Substitutions in a minibinder against BtrO

The target is 4-(gamma-L-glutamylamino)butanoyl-[BtrI acyl-carrier protein] monooxygenase BtrO, from Niallia circulans.

Target sequence: MDNKERNTLYQVVYAISGVTGEDGDELVETFKQGPMEVDKRDFFEIVQRVESLFDCTLDMNLEGPYLIHADEIVTKITKLNV

Starting binder: SEVEEELATVLRVLQEQSPELAEEVVRGLKALADGDYVPPEGRIGRRAASVLKYVLEILKDEDPEERREILRDFADTVEELIAQQ

Modelled complex:
């Protein structure tokens, strides 16, 4: 993972931490194992924070399940900066 | 009520965002209430559309007349938020 991807990951983790209250280091470990499931309200808030932070549009699936795929978000954002 | 609690979440999210986004959301709420909504173009428009999609999900079980009233009242609330910033 290059420096741009690592910096992006930490920014995404920080946004998620601000919504869920979970510690950022714990979130990083969670995302190593797979996506994080959140409730619909947290999903909406996380999406809005990430879209604002990176000036992007994420696909917000309101039907569920509400999964945060940090690796997919980082990849999408990194491609925008190519 | 549950609707009121969910709309309070949207208001809190808009409080953390730019006034430009909140203004676009107000325009969209009023357009939805009037039946004149046209999906906007551009970055801020797509961001506002995302918020409006969530608002419509909150209101999906309301009858059409009640939904229109709630949309207008919420638009007024968001305008008041913008004025306080």
């Amino acid at each position: 993972m290059d420096n741009k991807e690592r910096n992006t990951l930490y920014q995404v983790v920080y946004a998620i931490s601000g919504v869920t209250g979970e510690d950022g280091d714990e979130l990083v470990e969670t995302f190593k194992q797979g996506p994080m499931e959140v409730d619909k309200r947290d999903f909406f808030e996380i999406v809005q924070r990430v879209e604002s932070l990176f000036d992007c549009t994420l696909d917000m699936n309101l039907e569920g399940p509400y999964l945060i795929h940090a690796d997919e978000i980082v990849t999408k954002i990194t491609k925008l900066n190519v | 009520s549950e609707v009121e609690e969910e709309l309070a979440t949207v208001l809190r999210v808009l409080q953390e965002q730019s006034p430009e986004l909140a203004e676009e959301v107000v325009r969209g709420l009023k357009a939805l209430a009037d039946g004149d909504y046209v999906p906007p173009e551009g970055r801020i428009g797509r961001r506002a559309a995302s918020v409006l999609k969530y608002v419509l999900e909150i209101l999906k079980d309301e009858d059409p007349e009640e939904r229109r009233e709630i949309l207008r009242d919420f638009a007024d609330t968001v305008e008041e938020l913008i004025a306080q910033q």

All structures and binding outcomes here are computed predictions, not measurements.

Problem: Binder Q17, in a loop, hydrogen-bonds to target S52, and binder R43, in helix 3, forms a salt bridge with target D55. What does Q17T/R43K do?

Solution: Predicted binding is about the same, so the starting design remains the current lead. K43 keeps the salt bridge, as its positive charge would suggest, while the shorter T17 only grazes target S52.

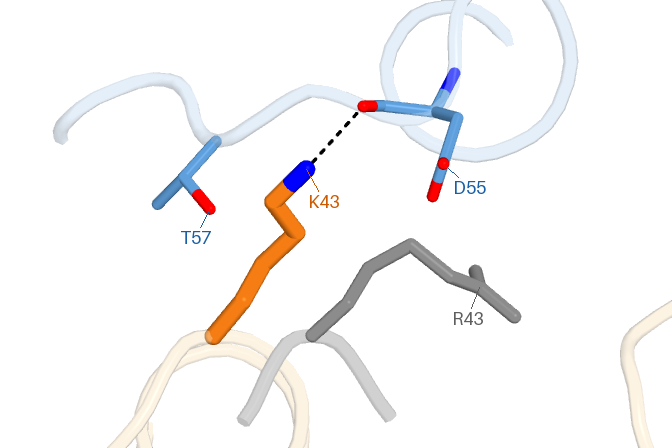
R43K near target D55 and T57, with the old side chain gray, the new one orange and target residues blue. These views use one predicted model apiece and draw its polar contacts as dashes; some don't hold up in repeat predictions, and the text doesn't count them.

Problem: In helix 1, binder E6 pairs with target R41, and in helix 3, binder V51 brushes target F44 and Q48. How does E6D/V51L fare?

Solution: It roughly ties the current lead in silico and is not kept. Its placement on the target is uncertain, so its contacts cannot be interpreted.

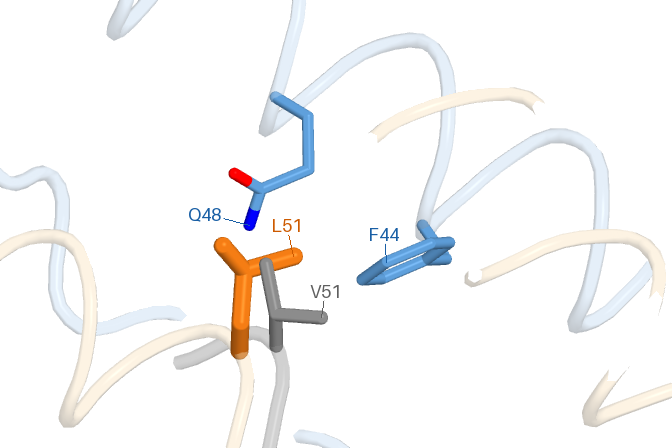
V51L beside target F44 and Q48.

Problem: Along binder helix 3, S50 hydrogen-bonds to target Q48, Y54 lies against target K40, F44 and L62, and L56 has no lasting target contact. What follows from S50K/Y54F/L56Q?

Solution: This variant is predicted to bind far better and becomes the current lead. K50 forms a salt bridge with target E51, hydrogen-bonds to the backbone of target L58 and rests against target M60. F54 keeps the tyrosine's partners, Q56 makes no steady contact, and binder V51 settles against target F44. Lysine's reach and charge may help, as may a less polar ring at 54, but neither is tested alone.

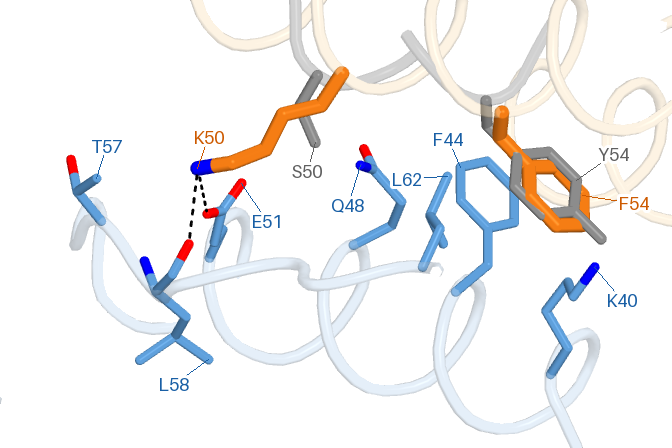
Y54F and S50K among target K40, F44, Q48, E51, L58 and L62.

Problem: Binder Q17 hydrogen-bonds to target S52. What is the effect of Q17H?

Solution: The substitution is predicted to impair binding and is dropped. H17 keeps the hydrogen bond and presses against target S52, while binder R47 leaves that serine and bonds with target E51 and D55. The ring may displace the arginine, though the contacts do not clearly explain the loss.

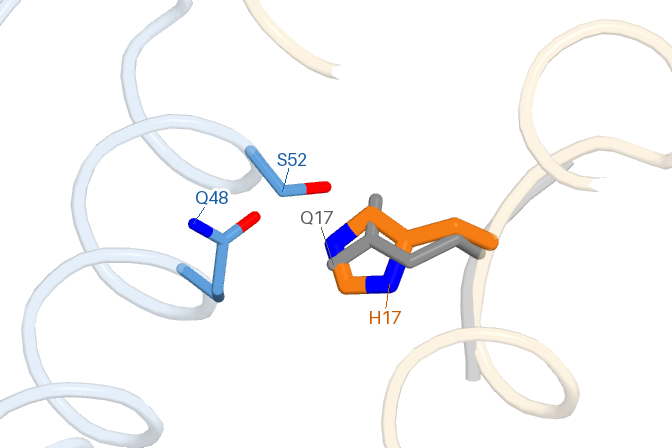
Q17H near target Q48 and S52.

Problem: Binder F54 covers target K40, F44 and L62. What happens with F54D?

Solution: The variant underperforms the current lead by a wide margin in silico and has no reliable pose. Aspartate probably fails to cover this largely nonpolar patch, and its charge would be costly to bury.

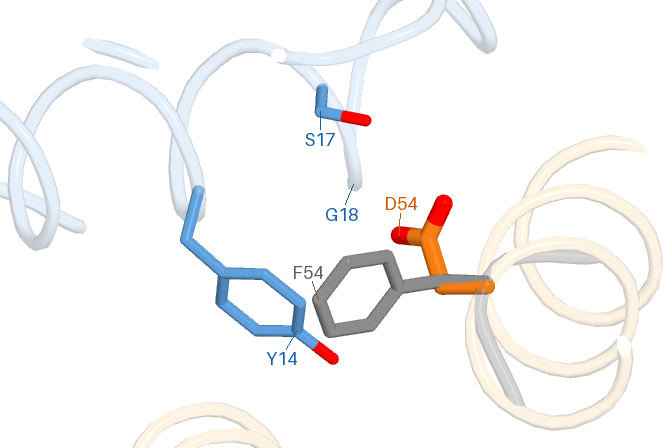
F54D near target Y14, S17 and G18, with the old binder overlaid on the new pose.

Problem: Binder T9, in helix 1, rests against target R41. How does T9Y compare?

Solution: It is predicted to bind far worse and is set aside. Y9 touches target R41, F44 and E45, hydrogen-bonding to E45 and the R41 backbone. However, binder V10 loses target F44, and binder E57 loses target L62. The bulky ring seems to make its own contacts at the expense of the surrounding fit.

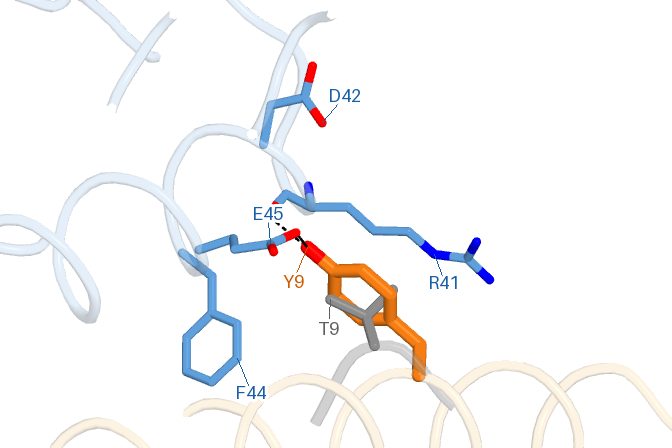
T9Y among target R41, D42, F44 and E45.

Problem: Binder T9 touches target R41, binder V10 meets target F44, and binder F54 spans target K40, F44 and L62. What does T9E/V10I/F54W do?

Solution: Together these substitutions are predicted to diminish binding sharply, and none is kept. No dependable pose emerges. Larger side chains may crowd target F44, but the new charge at 9 could also be responsible.

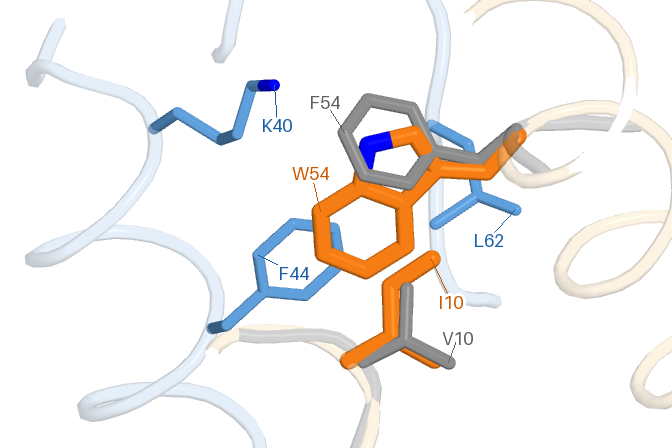
F54W and V10I near target K40, F44 and L62, with the old binder overlaid on the new pose.

Problem: Binder E5 and K50 form salt bridges with target R41 and E51 respectively, and binder F54 sits on the target F44 patch. What comes of E5D/K50E/F54M?

Solution: Predicted binding is far worse, with no trustworthy placement, and the current lead stands. E50 would plausibly repel target E51, and M54 lacks the flat ring, though the effects cannot be separated.

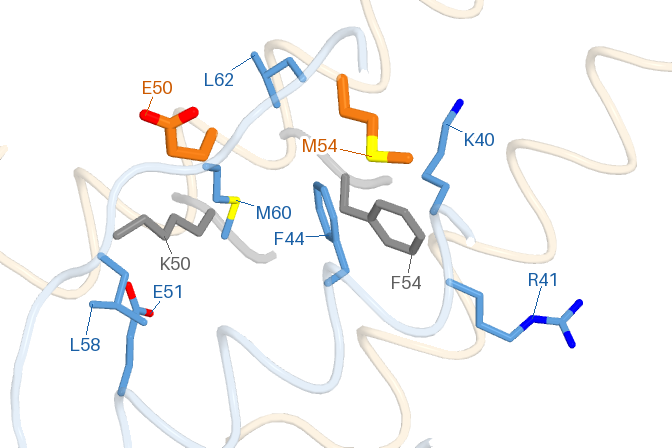
K50E and F54M with target K40, F44, E51, L58, M60 and L62.

Problem: Binder L59, in helix 3, makes no persistent target contact. How does L59I fare?

Solution: It underperforms in silico and is discarded. I59 also stays off the target, yet binder T9 and V10 lose their packing against target R41 and F44, even as binder E6 gains a salt bridge. Isoleucine branches close to the backbone and may shift how the binder's helices fit together.

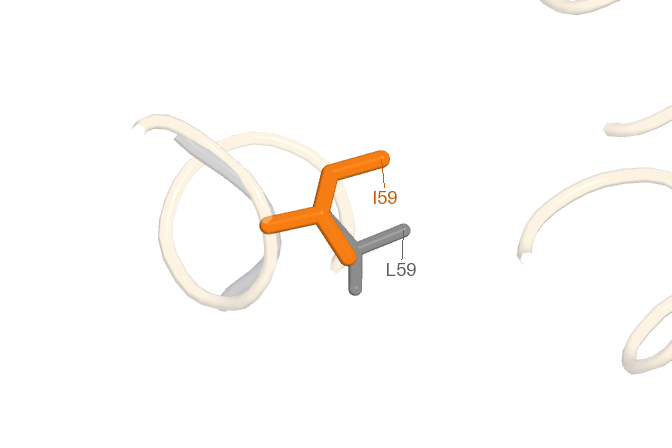
L59I, with no target residue near enough to draw.

Problem: Binder V51 lies against target F44. What does V51I change?

Solution: It is predicted to improve binding slightly, giving a new current lead. I51 has the same partner, and its extra carbon probably fills the space beside the ring a little better.

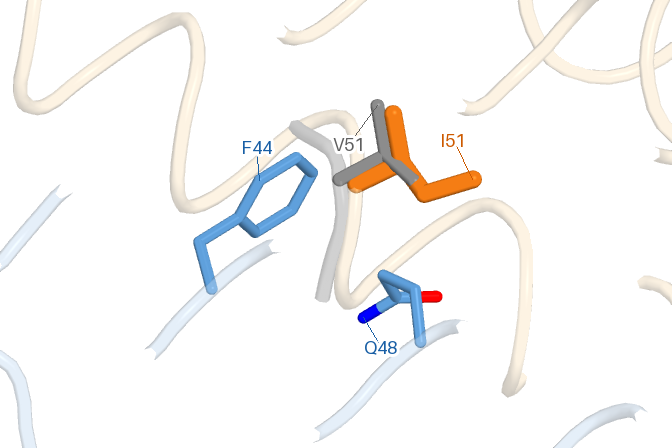
V51I beside target F44 and Q48.

Problem: Binder E6 now only skims target R41, while binder R43 pairs with target D55. What follows from E6D/R43K?

Solution: The variant outperforms the current lead in silico and replaces it. D6 forms a salt bridge with target R41, and K43 preserves the one with target D55. The shorter acid may suit the spacing here. Both substitutions appear earlier in neutral variants, so the benefit may depend on their pairing or surroundings.

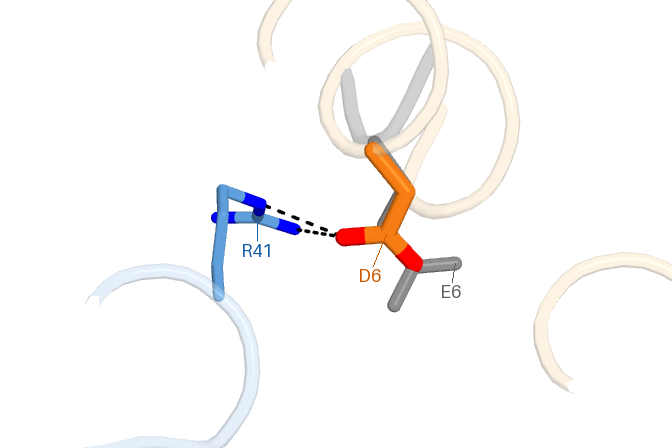
E6D beside target R41.

Problem: Binder E2 grazes target R41, binder T9 now contacts target R41, F44 and E45, and binder F54 covers target K40, F44 and L62. What about E2Q/T9E/F54Q?

Solution: This combination is predicted to impair binding severely and is not adopted. The binder cannot be placed with confidence. Putting strongly polar groups at 9 and 54, both against target F44, is a likely cause.

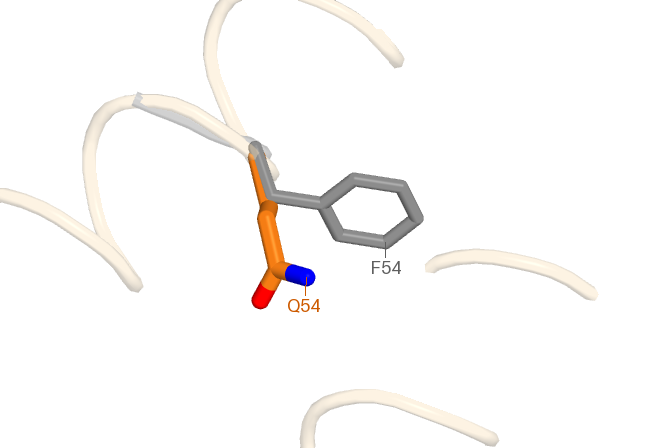
F54Q with the old binder overlaid on the new pose and no target residue near enough to draw.

Problem: Binder K50 engages target E51, M60 and the L58 backbone. How does K50H compare?

Solution: It is predicted to bind worse, so lysine stays. H50 hydrogen-bonds to target E51 and the L58 backbone but gives up the salt bridge and target M60, and binder F54 loses target L62. The shorter, stiffer histidine probably fits this site less well.

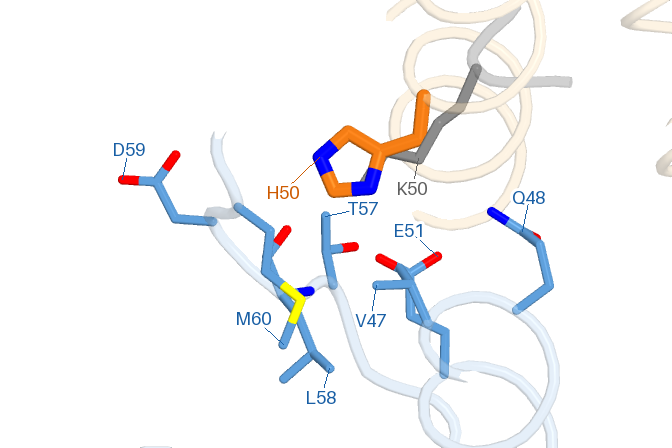
K50H near target E51, L58 and M60.

Problem: Binder K50 pairs with target E51, and its neighbor I51 touches target F44. What does K50Y/I51L do?

Solution: The pair is predicted to diminish binding and is left behind. Y50 lies against target V47, M60 and L62 and bonds to the M60 backbone, while L51 meets target F44 and Q48. Salt bridges from binder positions 16, 50 and 57 disappear, although others form at 2 and 6. Accommodating the ring may shift the interface, but L51 could contribute.

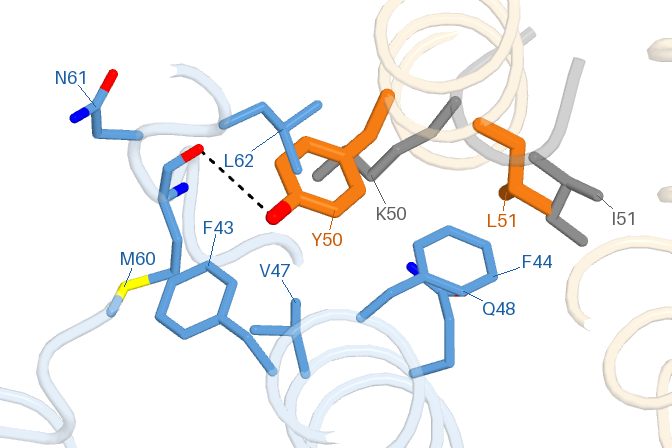
K50Y and I51L among target F44, V47, Q48, M60 and L62.

Problem: Binder T9 contacts target R41, F44 and E45, binder Q17 brushes target Q48 and S52, and binder K50 reaches target E51, L58 and M60. How does T9I/Q17T/K50M fare?

Solution: It performs about as well in silico, and the current lead is retained. I9 keeps threonine's partners, T17 hydrogen-bonds to target S52, and M50 nestles against target V47 and L62. A flexible nonpolar chain may make up for the lost salt bridge, or the other substitutions may offset a cost.

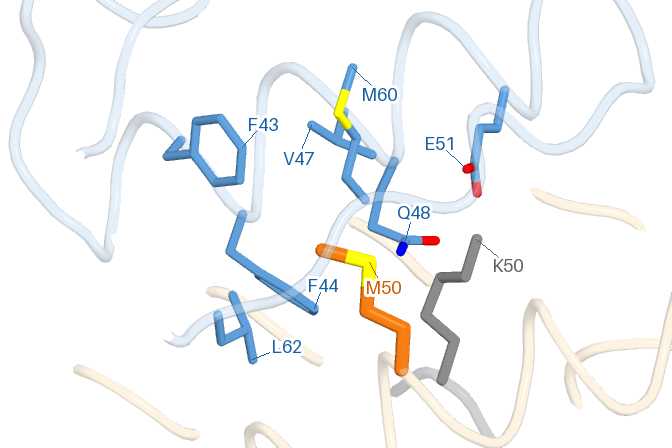
K50M near target V47, E51, M60 and L62.

Problem: Binder E16, in helix 1, forms a salt bridge with target R49. What is the effect of E16Y?

Solution: It is predicted to boost binding slightly and joins the current lead. Y16 lies against target R49. Aromatic rings pack well with arginine, which may be worth a little more than a salt bridge competing with water.

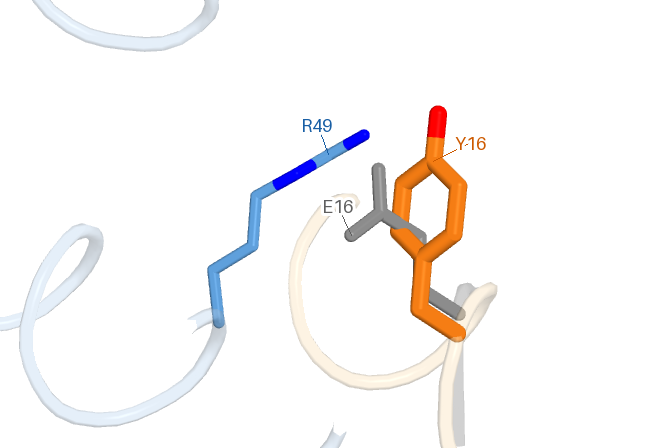
E16Y beside target R49.

Problem: Binder K53, in helix 3, leans on target L62. What happens with K53Y?

Solution: Predicted binding is essentially unchanged, and K53 stays. Y53 touches target M60 and L62 and hydrogen-bonds to the L62 backbone, while binder T9 loses target E45. The gains and losses may cancel.

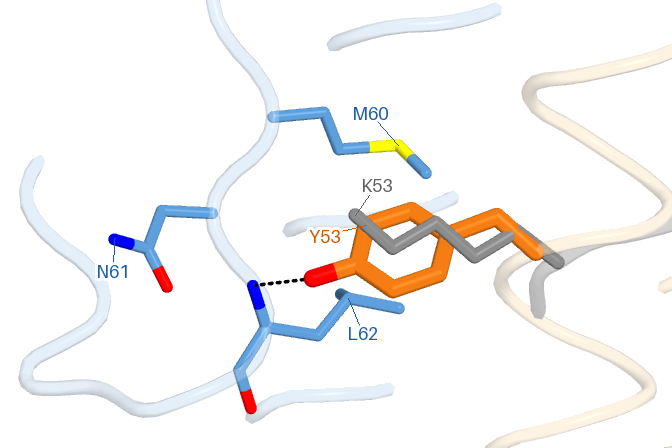
K53Y near target M60, N61 and L62.

Problem: Binder Y16 rests on target R49, binder Q17 skims target Q48 and S52, and binder P19, in helix 2, has no stable target contact. What does Y16S/Q17L/P19V do?

Solution: The variant underperforms in silico and is not kept. S16 and L17 scarcely reach target R49 and S52 respectively, V19 stays off the target, and binder T9 and F54 lose some packing. Removing the ring at 16 may matter, as may replacing a proline that restrains the backbone.

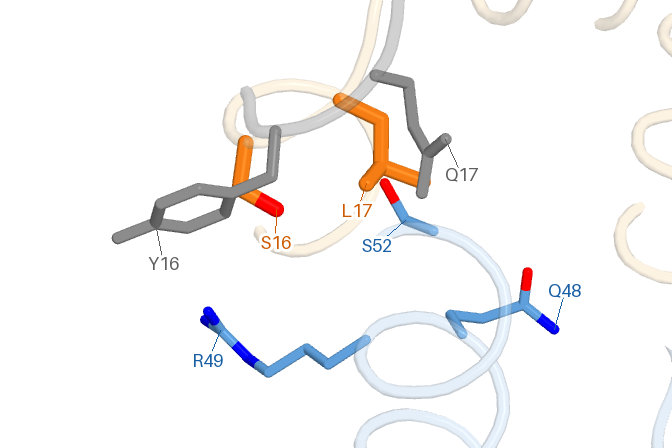
Y16S and Q17L near target Q48, R49 and S52.

The best design overall carries E6D/E16Y/R43K/S50K/V51I/Y54F/L56Q. It is predicted to bind far better than the start, with a confidently modelled interface.

Final binder: SEVEEDLATVLRVLQYQSPELAEEVVRGLKALADGDYVPPEGKIGRRAAKILKFVQEILKDEDPEERREILRDFADTVEELIAQQ

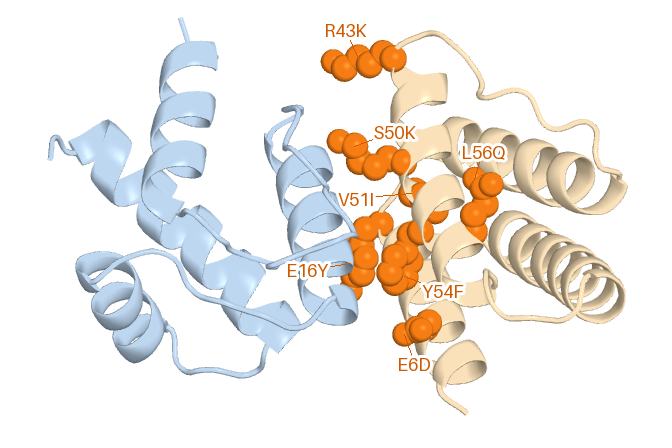
The final complex, with the target pale blue, the binder pale orange and side chains that differ from the start as orange spheres.

The predictions favor a snug, mostly nonpolar cluster around target F44, built from binder T9, V10 and V13 in helix 1 and I51 and F54 in helix 3. Phenylalanine suits 54, isoleucine has a slight edge over valine at 51, and 9 appears to need a compact side chain. At binder position 50 they favor a long, flexible chain: lysine reaches target E51, L58 and M60, and methionine is tolerated in one combination.

Around this cluster they favor complementary charges, with binder E2, E5 and D6 facing target R41, binder R12 facing target E45, binder K43 and R47 facing target D55, and binder E57 facing target K40. Tyrosine at 16 adds a little against target R49.

In the binder, they disfavor aspartate at 54, tyrosine at 9, histidine at 17 or 50, and isoleucine at 59, even though 59 makes no steady target contact. Glutamate at 9 or 50, tyrosine at 50, and tryptophan, methionine or glutamine at 54 also look unfavorable, though they are tested only alongside other substitutions.